A nanobody against a Lactobacillaceae DUF1697 protein

A tryptophan, with its broad indole ring, sits in a loop of the DUF1697 domain-containing protein from Lactobacillaceae. This protein is the target, and the binder is a nanobody of 126 residues.

Target sequence, possibly one domain of the protein: MDYLLILRGINGGSYHPVKMATLRALLTAAGFVHVTSYANSGNLCFTSNQSQPACEQRIAAVLSNNFAFPINFGVFAKSAFLAELQQAPTWWDGQGNRQHMCLFKLQDYGEHDTWLHDHLAPIDQVAMTPHLIFWTVAATGNFQHSWYGQVWGTAFYRQTSTRSYRTTHKLWQLLQERTT

Starting nanobody: QVQLVESGGGLVQAGGSLRLSCAVSGRILSNYIIGWFRQAPGKEREFVAGILWSGGTTYVADSAKGRFTISRDNAKNSVYLQMDSLKPEDTALYYCAAAHFRPTDDPFSAGNFDYWGQGTQVTVSS

Predicted starting complex, target first:
Amino acid sequence: MDYLLILRGINGGSYHPVKMATLRALLTAAGFVHVTSYANSGNLCFTSNQSQPACEQRIAAVLSNNFAFPINFGVFAKSAFLAELQQAPTWWDGQGNRQHMCLFKLQDYGEHDTWLHDHLAPIDQVAMTPHLIFWTVAATGNFQHSWYGQVWGTAFYRQTSTRSYRTTHKLWQLLQERTT
Amino acid sequence: QVQLVESGGGLVQAGGSLRLSCAVSGRILSNYIIGWFRQAPGKEREFVAGILWSGGTTYVADSAKGRFTISRDNAKNSVYLQMDSLKPEDTALYYCAAAHFRPTDDPFSAGNFDYWGQGTQVTVSS
Repeated sequence: MDYLLILRGINGGSYHPVKMATLRALLTAAGFVHVTSYANSGNLCFTSNQSQPACEQRIAAVLSNNFAFPINFGVFAKSAFLAELQQAPTWWDGQGNRQHMCLFKLQDYGEHDTWLHDHLAPIDQVAMTPHLIFWTVAATGNFQHSWYGQVWGTAFYRQTSTRSYRTTHKLWQLLQERTT
Repeated sequence: QVQLVESGGGLVQAGGSLRLSCAVSGRILSNYIIGWFRQAPGKEREFVAGILWSGGTTYVADSAKGRFTISRDNAKNSVYLQMDSLKPEDTALYYCAAAHFRPTDDPFSAGNFDYWGQGTQVTVSS
């Protein structure tokens, strides 16, 4: 079974440095197969016969044993990610002067969905799947009026990882192209 | 088109307090972040605290939580960093910086900031 691994908050300048070649080698040594990565933000694909929770536990051990700082992350089955991206609303289309984001719900994601819906501003558009949040802000110049501009520093923000529209579709493409 | 001038640095004993000020001038958009960074000798610049220019949402780095507070004075176009319970490891050159806020996991990385002040030295003796 193929999986997507999303790491949160790595490689911000000198902050929480993670060399992708090192991480790929550590995951391979841990028994994961065909470990690949895209960019430096912590987007990896791998193959395993283990369940998603078992992969998650193993990756948690790899990260905690090999890096001096905590790294939050999420593990997503290929089939779930591909199916959930197909549920993206029509307004999440990468067009215009709008900000289009996909937030990945990480391994420690709490009970945030209702709280998020209760706090949206009129310029926010949000749709959720079990593992993803599609979030569009109607105009970039009005970002200060959005709820997304207000979530930084919350548990919700720390328990999600944000990717752009373009990166999300690239990850979808890369997972589709895997031949195991 | 944005100018930032820091002040308030100096020498202080461990356990003491300082307040840094950042005077902000020029064209500031409501979606800007103003942040404090610091750079110790031989290290990269690291984020300390930030504030959204509009709305006032704040974030404080884990190393400073419970000790440092960021605030804004709208009347004076100034941002303040109140530093309490100072430790020798807080010794650094402190910079004020400004950026257009962008949706990312790491909106506070130094690479996202477009405008920088000259810095003010904070030295904490033991």

Nothing here is measured: the structures are computed, and every effect on binding is a judgement drawn from how a predicted interface was rated. Residues are numbered sequentially along each chain, without an antibody numbering scheme. All mutations are in the nanobody, and each design is made from and compared with the current lead. At first this is the starting nanobody, which cannot be placed on the target with confidence.

1. With p.Ile33Val + p.Pro107Leu, the design ranks lower. The CDR1 side chain loses a carbon, and CDR3 gives up a proline ring that restricts its backbone. A looser loop could be costly, but neither version has a reliable placement from which to judge.

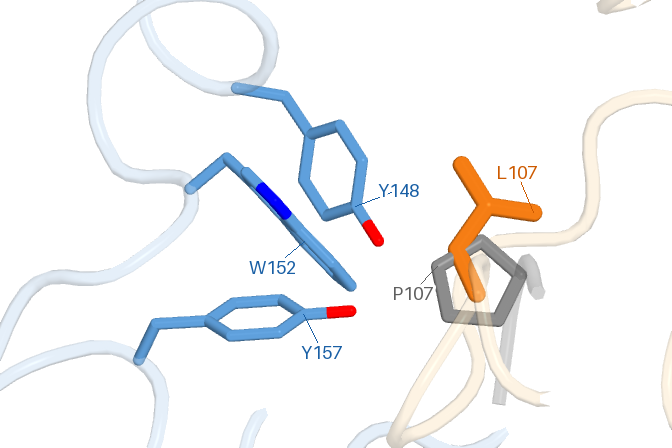
The p.Pro107Leu mutation with target Tyr148, Trp152 and Tyr157; in the close-ups, old side chains are gray, new ones orange and target residues blue. These views use one predicted model apiece and draw its polar contacts as dashes; the discussion ignores those that don't recur across predictions.

2. The pair p.Ser54Val + p.Tyr59Asn leaves the ranking about the same. In CDR2, a small hydroxyl side chain becomes hydrophobic and an aromatic ring becomes a short amide. The binding mode stays uncertain, so this says little about either position, and the pair is not kept.

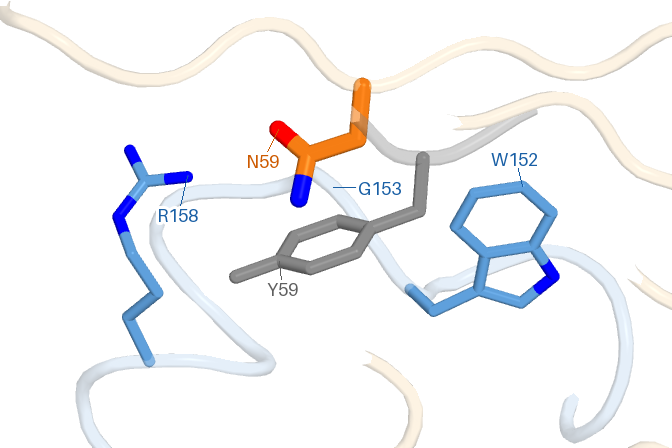
The p.Tyr59Asn mutation with target Trp152, Gly153 and Arg158.

3. Predicted affinity is lower for p.Thr57Phe + p.Phe101Glu + p.Pro107Ser. CDR2 gains a ring, while CDR3 trades one for a negative charge and loses a proline. Both replacements of Pro107 have now accompanied a decline, although neither comes alone and no trustworthy contacts explain it.

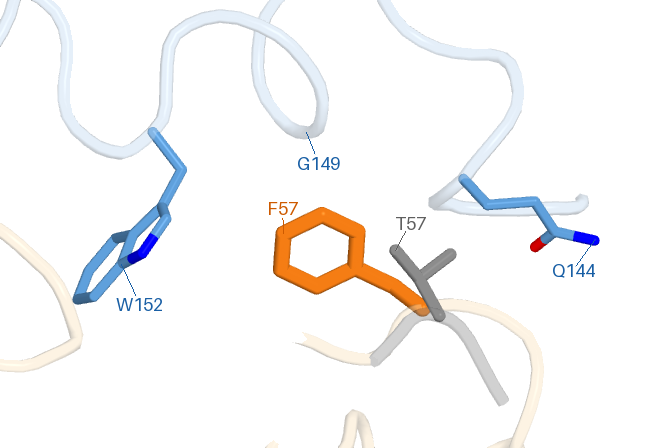
The p.Thr57Phe mutation with target Gln144, Gly149 and Trp152, the old binder overlaid on the new pose.

4. For p.Asn31Asp + p.Thr57Asn, the ranking is essentially unchanged. Contacts can now be assigned: Asp31 in CDR1 grazes target Thr140 and Gly141, and Asn57 in CDR2 rests against target Gln144. These bring no clear predicted advantage, and the starting nanobody remains the current lead.

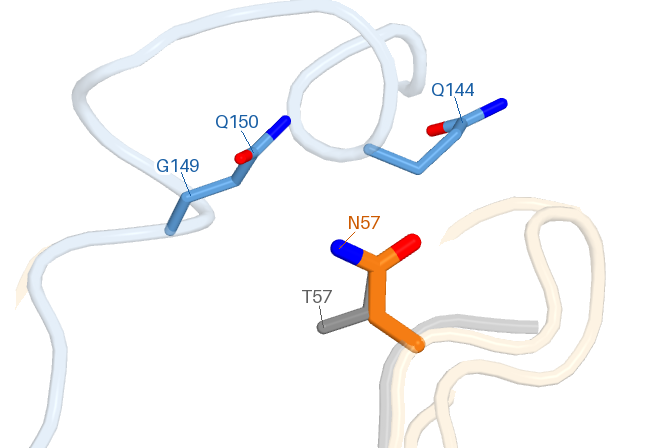
The p.Thr57Asn mutation with target Gln144, Gly149 and Gln150, the old binder overlaid on the new pose.

5. The combination p.Gly55Ala + p.Thr104Tyr is predicted to bind more weakly. A methyl group limits the backbone angles open to a CDR2 glycine, and a large ring enters CDR3. Either could disturb a loop, but the placement is too uncertain to show it.

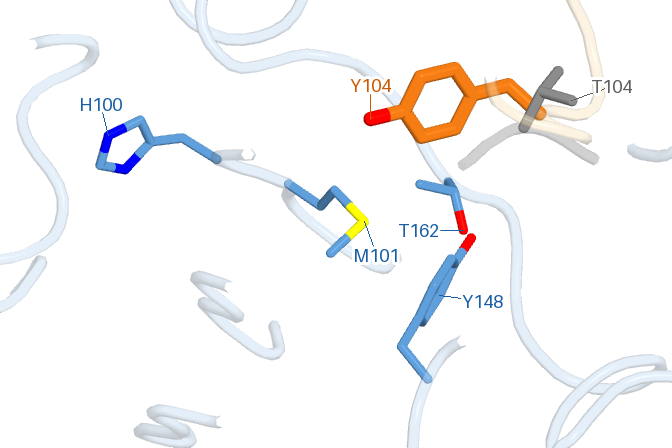
The p.Thr104Tyr mutation with target His100, Met101, Tyr148 and Thr162.

6. With p.Asp105Leu + p.Asp106Glu, the modelled interface deteriorates. Of two adjacent CDR3 acids, the first becomes hydrophobic and the second keeps its charge on a longer side chain. No dependable pose is available to separate these effects.

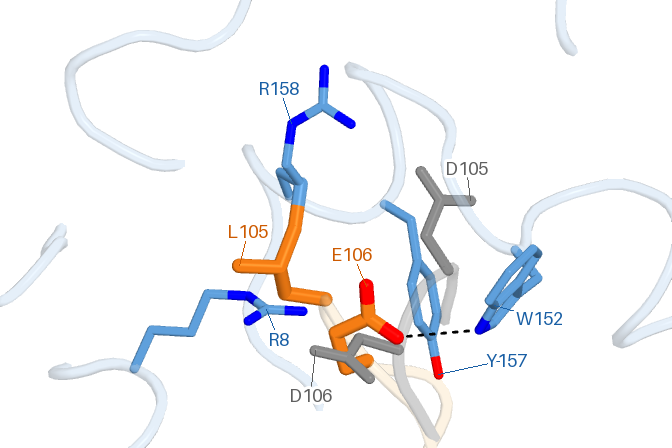
The p.Asp105Leu + p.Asp106Glu mutations with target Arg8, Trp152, Tyr157 and Arg158, the old binder overlaid on the new pose.

7. The design carrying p.Ile51Glu + p.Ser54Leu + p.Asp105Phe ranks lower. Position 51, at the base of CDR2, usually faces into a nanobody's core, where a charge would be unwelcome. That and the loss of the CDR3 acid are both plausible causes, though the binding mode is unresolved.

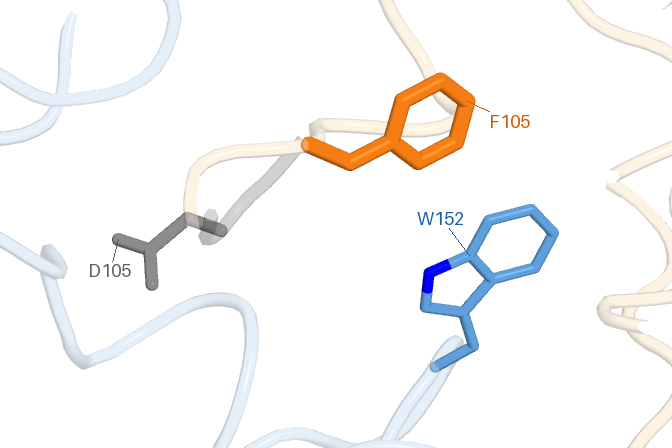
The p.Asp105Phe mutation with target Trp152, the old binder overlaid on the new pose.

8. The set p.Thr57Ser + p.His100Arg + p.Pro103Phe makes little difference to predicted affinity. Ser57 and Arg100 find no lasting partner, but Phe103 in CDR3 lies against target Gln99, Met101 and Tyr148. Methionine and tyrosine are natural companions for a phenyl ring, yet the set as a whole gains nothing and is dropped.

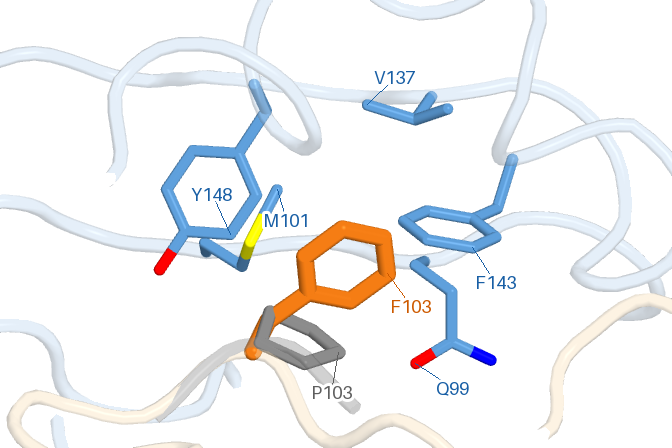
The p.Pro103Phe mutation with target Gln99, Met101, Val137, Phe143 and Tyr148.

9. Together, p.His100Leu + p.Asp105His + p.Ser109Asn are predicted to destabilize the complex. These CDR3 mutations leave the placement unsettled, so contacts offer no explanation. Leucine, phenylalanine and histidine at position 105 have each appeared in a lower-ranking design, which suggests that the acid matters.

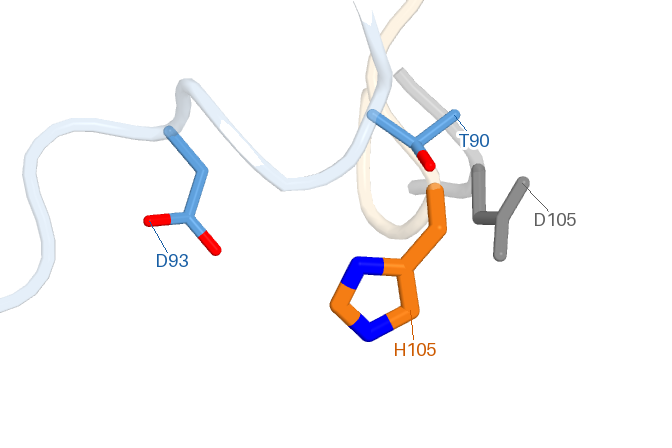
The p.Asp105His mutation with target Thr90 and Asp93, the old binder overlaid on the new pose.

10. With p.Pro103Phe + p.Asp106Glu, the modelled interface improves. Where there was no reliable pose, Phe103 now settles against target Met101 and Tyr148, while Glu106 forms a salt bridge with target Arg8 and leans on target Gly9 and Tyr15. The ring offers hydrophobic surface, and the longer acid may reach the arginine more easily. Each mutation has appeared with other partners without a gain, so the credit belongs to the pair. This design becomes the current lead.

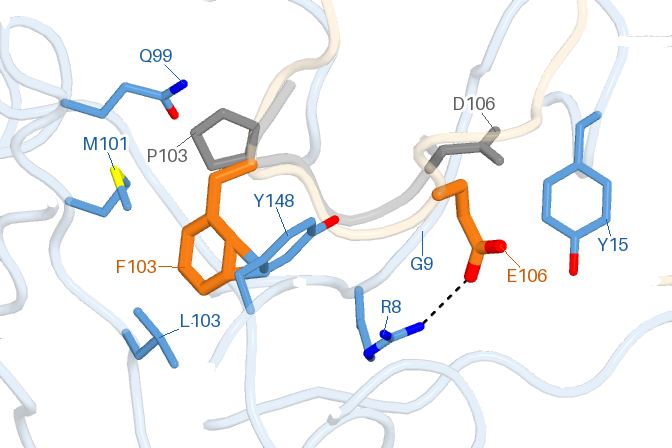
The p.Pro103Phe + p.Asp106Glu mutations with target Arg8, Gly9, Tyr15, Gln99, Met101 and Tyr148.

11. Predicted affinity is far lower for p.Arg102Phe + p.Ser109Tyr. In the current lead, these CDR3 residues make only glancing contact, Arg102 with target Gln99 and Ser109 with target Gly12 and Tyr15. With rings at both positions, the pose becomes unreliable. Light contact need not mean spare room: tyrosine may crowd the target's glycine-rich loop, though losing the arginine could also matter.

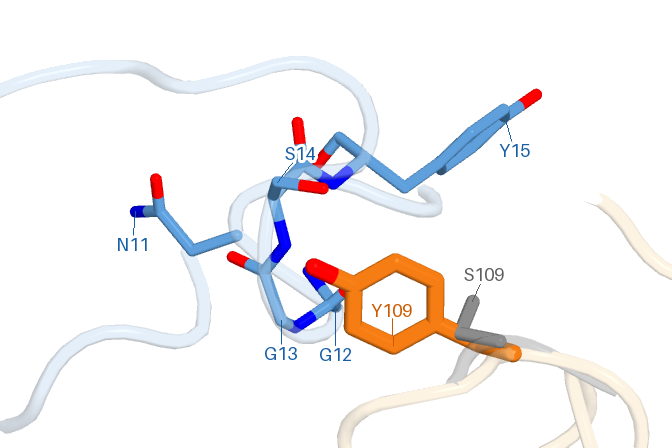
The p.Ser109Tyr mutation with target Asn11, Gly12, Gly13, Ser14 and Tyr15, the variant overlaid on the earlier pose.

12. The pair p.Asp105Trp + p.Ser109Thr ranks far lower. In the current lead, Asp105 forms a salt bridge with target Arg163 and hydrogen bonds to target Ser161 and the backbones of target Gly9 and Thr162. Its own backbone bonds to target Arg8 and Tyr157. After mutation, no convincing pose remains. A bulky, neutral indole cannot replace a compact carboxylate among these hydrogen-bond donors, which is the likelier cause and fits the earlier replacements of Asp105. A contribution from Thr109 cannot be excluded.

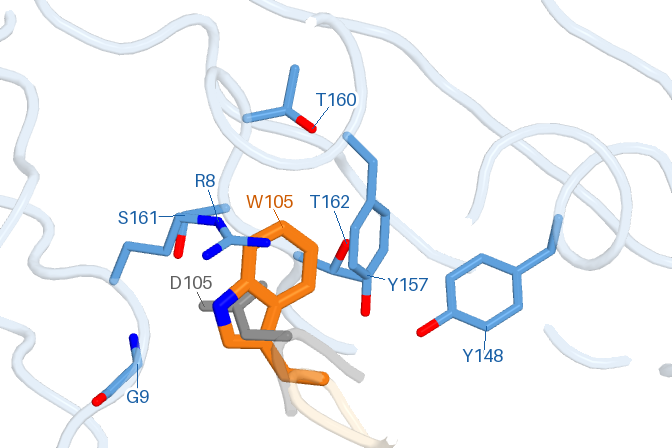
The p.Asp105Trp mutation with target Arg8, Gly9, Tyr148, Tyr157, Thr160, Ser161 and Thr162.

13. The design with p.Ser54Gly + p.Phe101Val + p.Ala110Val is predicted to bind far more tightly. Phe101 in CDR3 lay against target Phe143 and Tyr148; the smaller Val101 keeps the former and meets target Trp152. In CDR2, Gly54 gives up the serine's hydrogen bond to the backbone of target Gly141 and just brushes target Gln144. Position 110 makes no lasting contact either way. Elsewhere, Ile33 reaches target Trp152 and Thr57 hydrogen bonds to target Gln150, while the Asp105 backbone lets go of target Tyr157. Trimming two side chains may let the loops seat better around the aromatic residues, though no mutation is isolated. All three pass into the current lead.

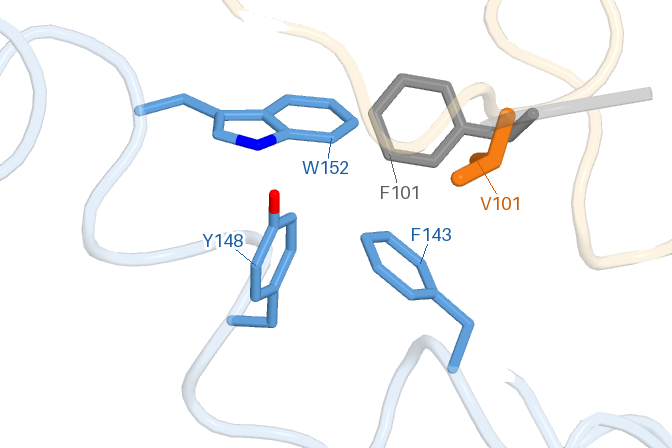
The p.Phe101Val mutation with target Phe143, Tyr148 and Trp152.

14. With p.Gly55Ser + p.Ser109Ala, the modelled interface deteriorates sharply. Gly55 grazed target Gln144, whereas Ser55 holds no contact, and position 109 shifts from target Tyr15 to Gly12. The Asp105 backbone regains its bond to target Tyr157, but Thr57 loses its bond to target Gln150. CDR2 may need glycine's backbone freedom at position 55, a reading that also fits the decline with alanine there in design 5.

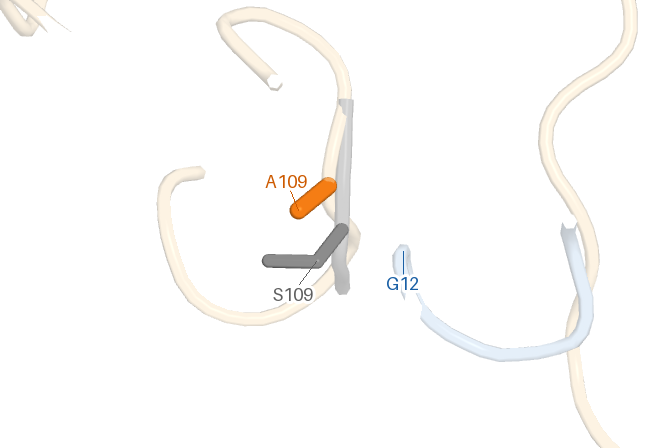
The p.Ser109Ala mutation with target Gly12, the old binder overlaid on the new pose.

15. The pair p.Ser109Ala + p.Phe113Met is predicted to stabilize the complex. Ala109 again moves from target Tyr15 to Gly12, and now Gly111 forms a main-chain hydrogen bond with that same glycine. Asp105 gains packing against target Gly9 as Glu106 loses it, and Leu52 leaves target Gln144. A small side chain may let the two backbones approach. Position 113, late in CDR3, has no stable target contact before or after, so any effect is probably indirect. The result casts more suspicion on Ser55 in design 14, without showing that Ala109 helps alone. This design becomes the current lead.

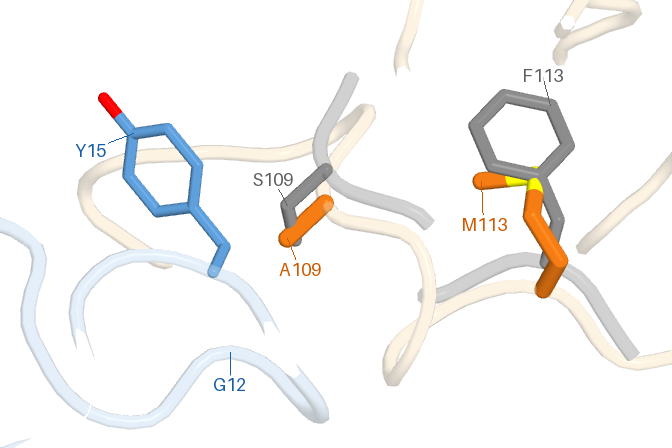
The p.Ser109Ala + p.Phe113Met mutations with target Gly12 and Tyr15.

16. Predicted affinity holds about level with p.Thr57Asn + p.Thr58Ser. Like threonine, Asn57 packs against target Gln150 and hydrogen bonds to it, so either small polar side chain seems able to serve. Its CDR2 neighbor at position 58 stays out of the interface in both forms. The current lead is retained.

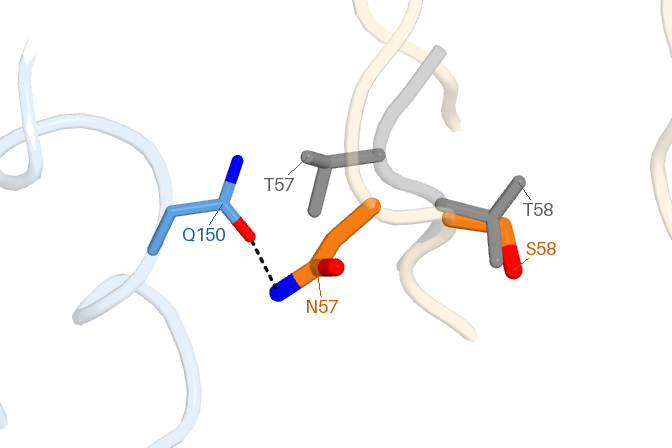
The p.Thr57Asn + p.Thr58Ser mutations with target Gln150.

17. The design carrying p.Asn31Tyr + p.Thr104Ile + p.Phe108Leu ranks lower. Tyr31 still meets target Thr140, and Ile104 keeps the backbone hydrogen bond to target Tyr157, but Leu108 loses the contact that phenylalanine made with target Trp152. Leu52 returns to target Gln144, while Thr57 loses its bond to target Gln150 and both Ala109 and Gly111 part from target Gly12. Removing a ring from beside the tryptophan may loosen CDR3, although the other mutations could contribute. The set is not kept.

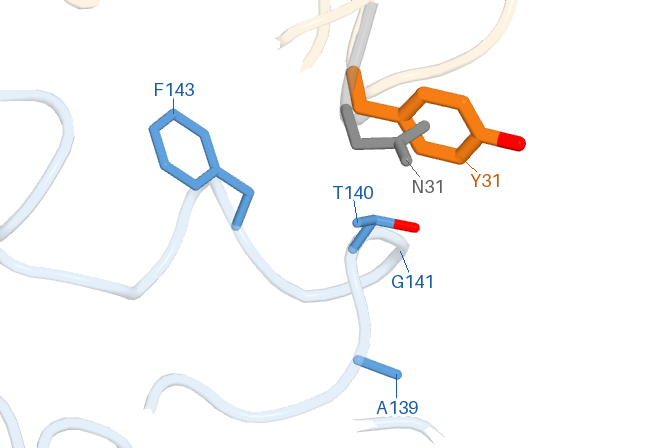
The p.Asn31Tyr mutation with target Ala139, Thr140, Gly141 and Phe143.

The best design overall is design 15, which carries p.Ser54Gly + p.Phe101Val + p.Pro103Phe + p.Asp106Glu + p.Ser109Ala + p.Ala110Val + p.Phe113Met. It ranks far higher than the starting nanobody, and its interface is predicted with confidence.

Final nanobody: QVQLVESGGGLVQAGGSLRLSCAVSGRILSNYIIGWFRQAPGKEREFVAGILWGGGTTYVADSAKGRFTISRDNAKNSVYLQMDSLKPEDTALYYCAAAHVRFTDEPFAVGNMDYWGQGTQVTVSS

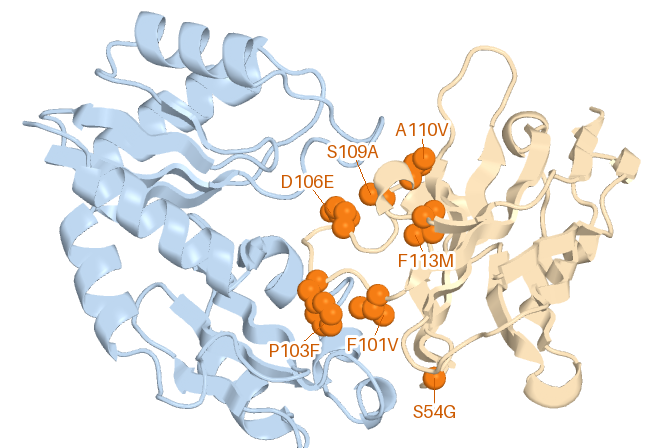
The whole final complex, with the target pale blue, the binder pale orange and side chains that differ from the start as orange spheres.

On this target, the predictions favor a binder that covers an aromatic patch with hydrophobic side chains. Target Trp152 is met by the nanobody's Ile33, Tyr59, Val101, Pro107 and Phe108, and target Phe143 by Leu52, Val101 and Phe103, with the last also reaching target Gln99, Met101 and Tyr148. The preferred arrangement has rings at binder positions 103 and 108 and a compact hydrophobe at 101.

They also favor acids in CDR3: Asp105 for target Arg163, Ser161 and the nearby backbone, and Glu106 for target Arg8. Small residues at binder positions 109 and 111 lie against target Gly12, and the backbone at 104 bonds to target Tyr157. At the rim, Ser30 hydrogen bonds to target Gln144, Tyr59 to the backbone of target Gly149, and threonine or asparagine at 57 to target Gln150.

The predictions argue against replacing the binder's Asp105, Gly55 or Pro107, adding bulk at 109, or removing the ring at 108. Each of these cautions is an inference from mutations made in combination.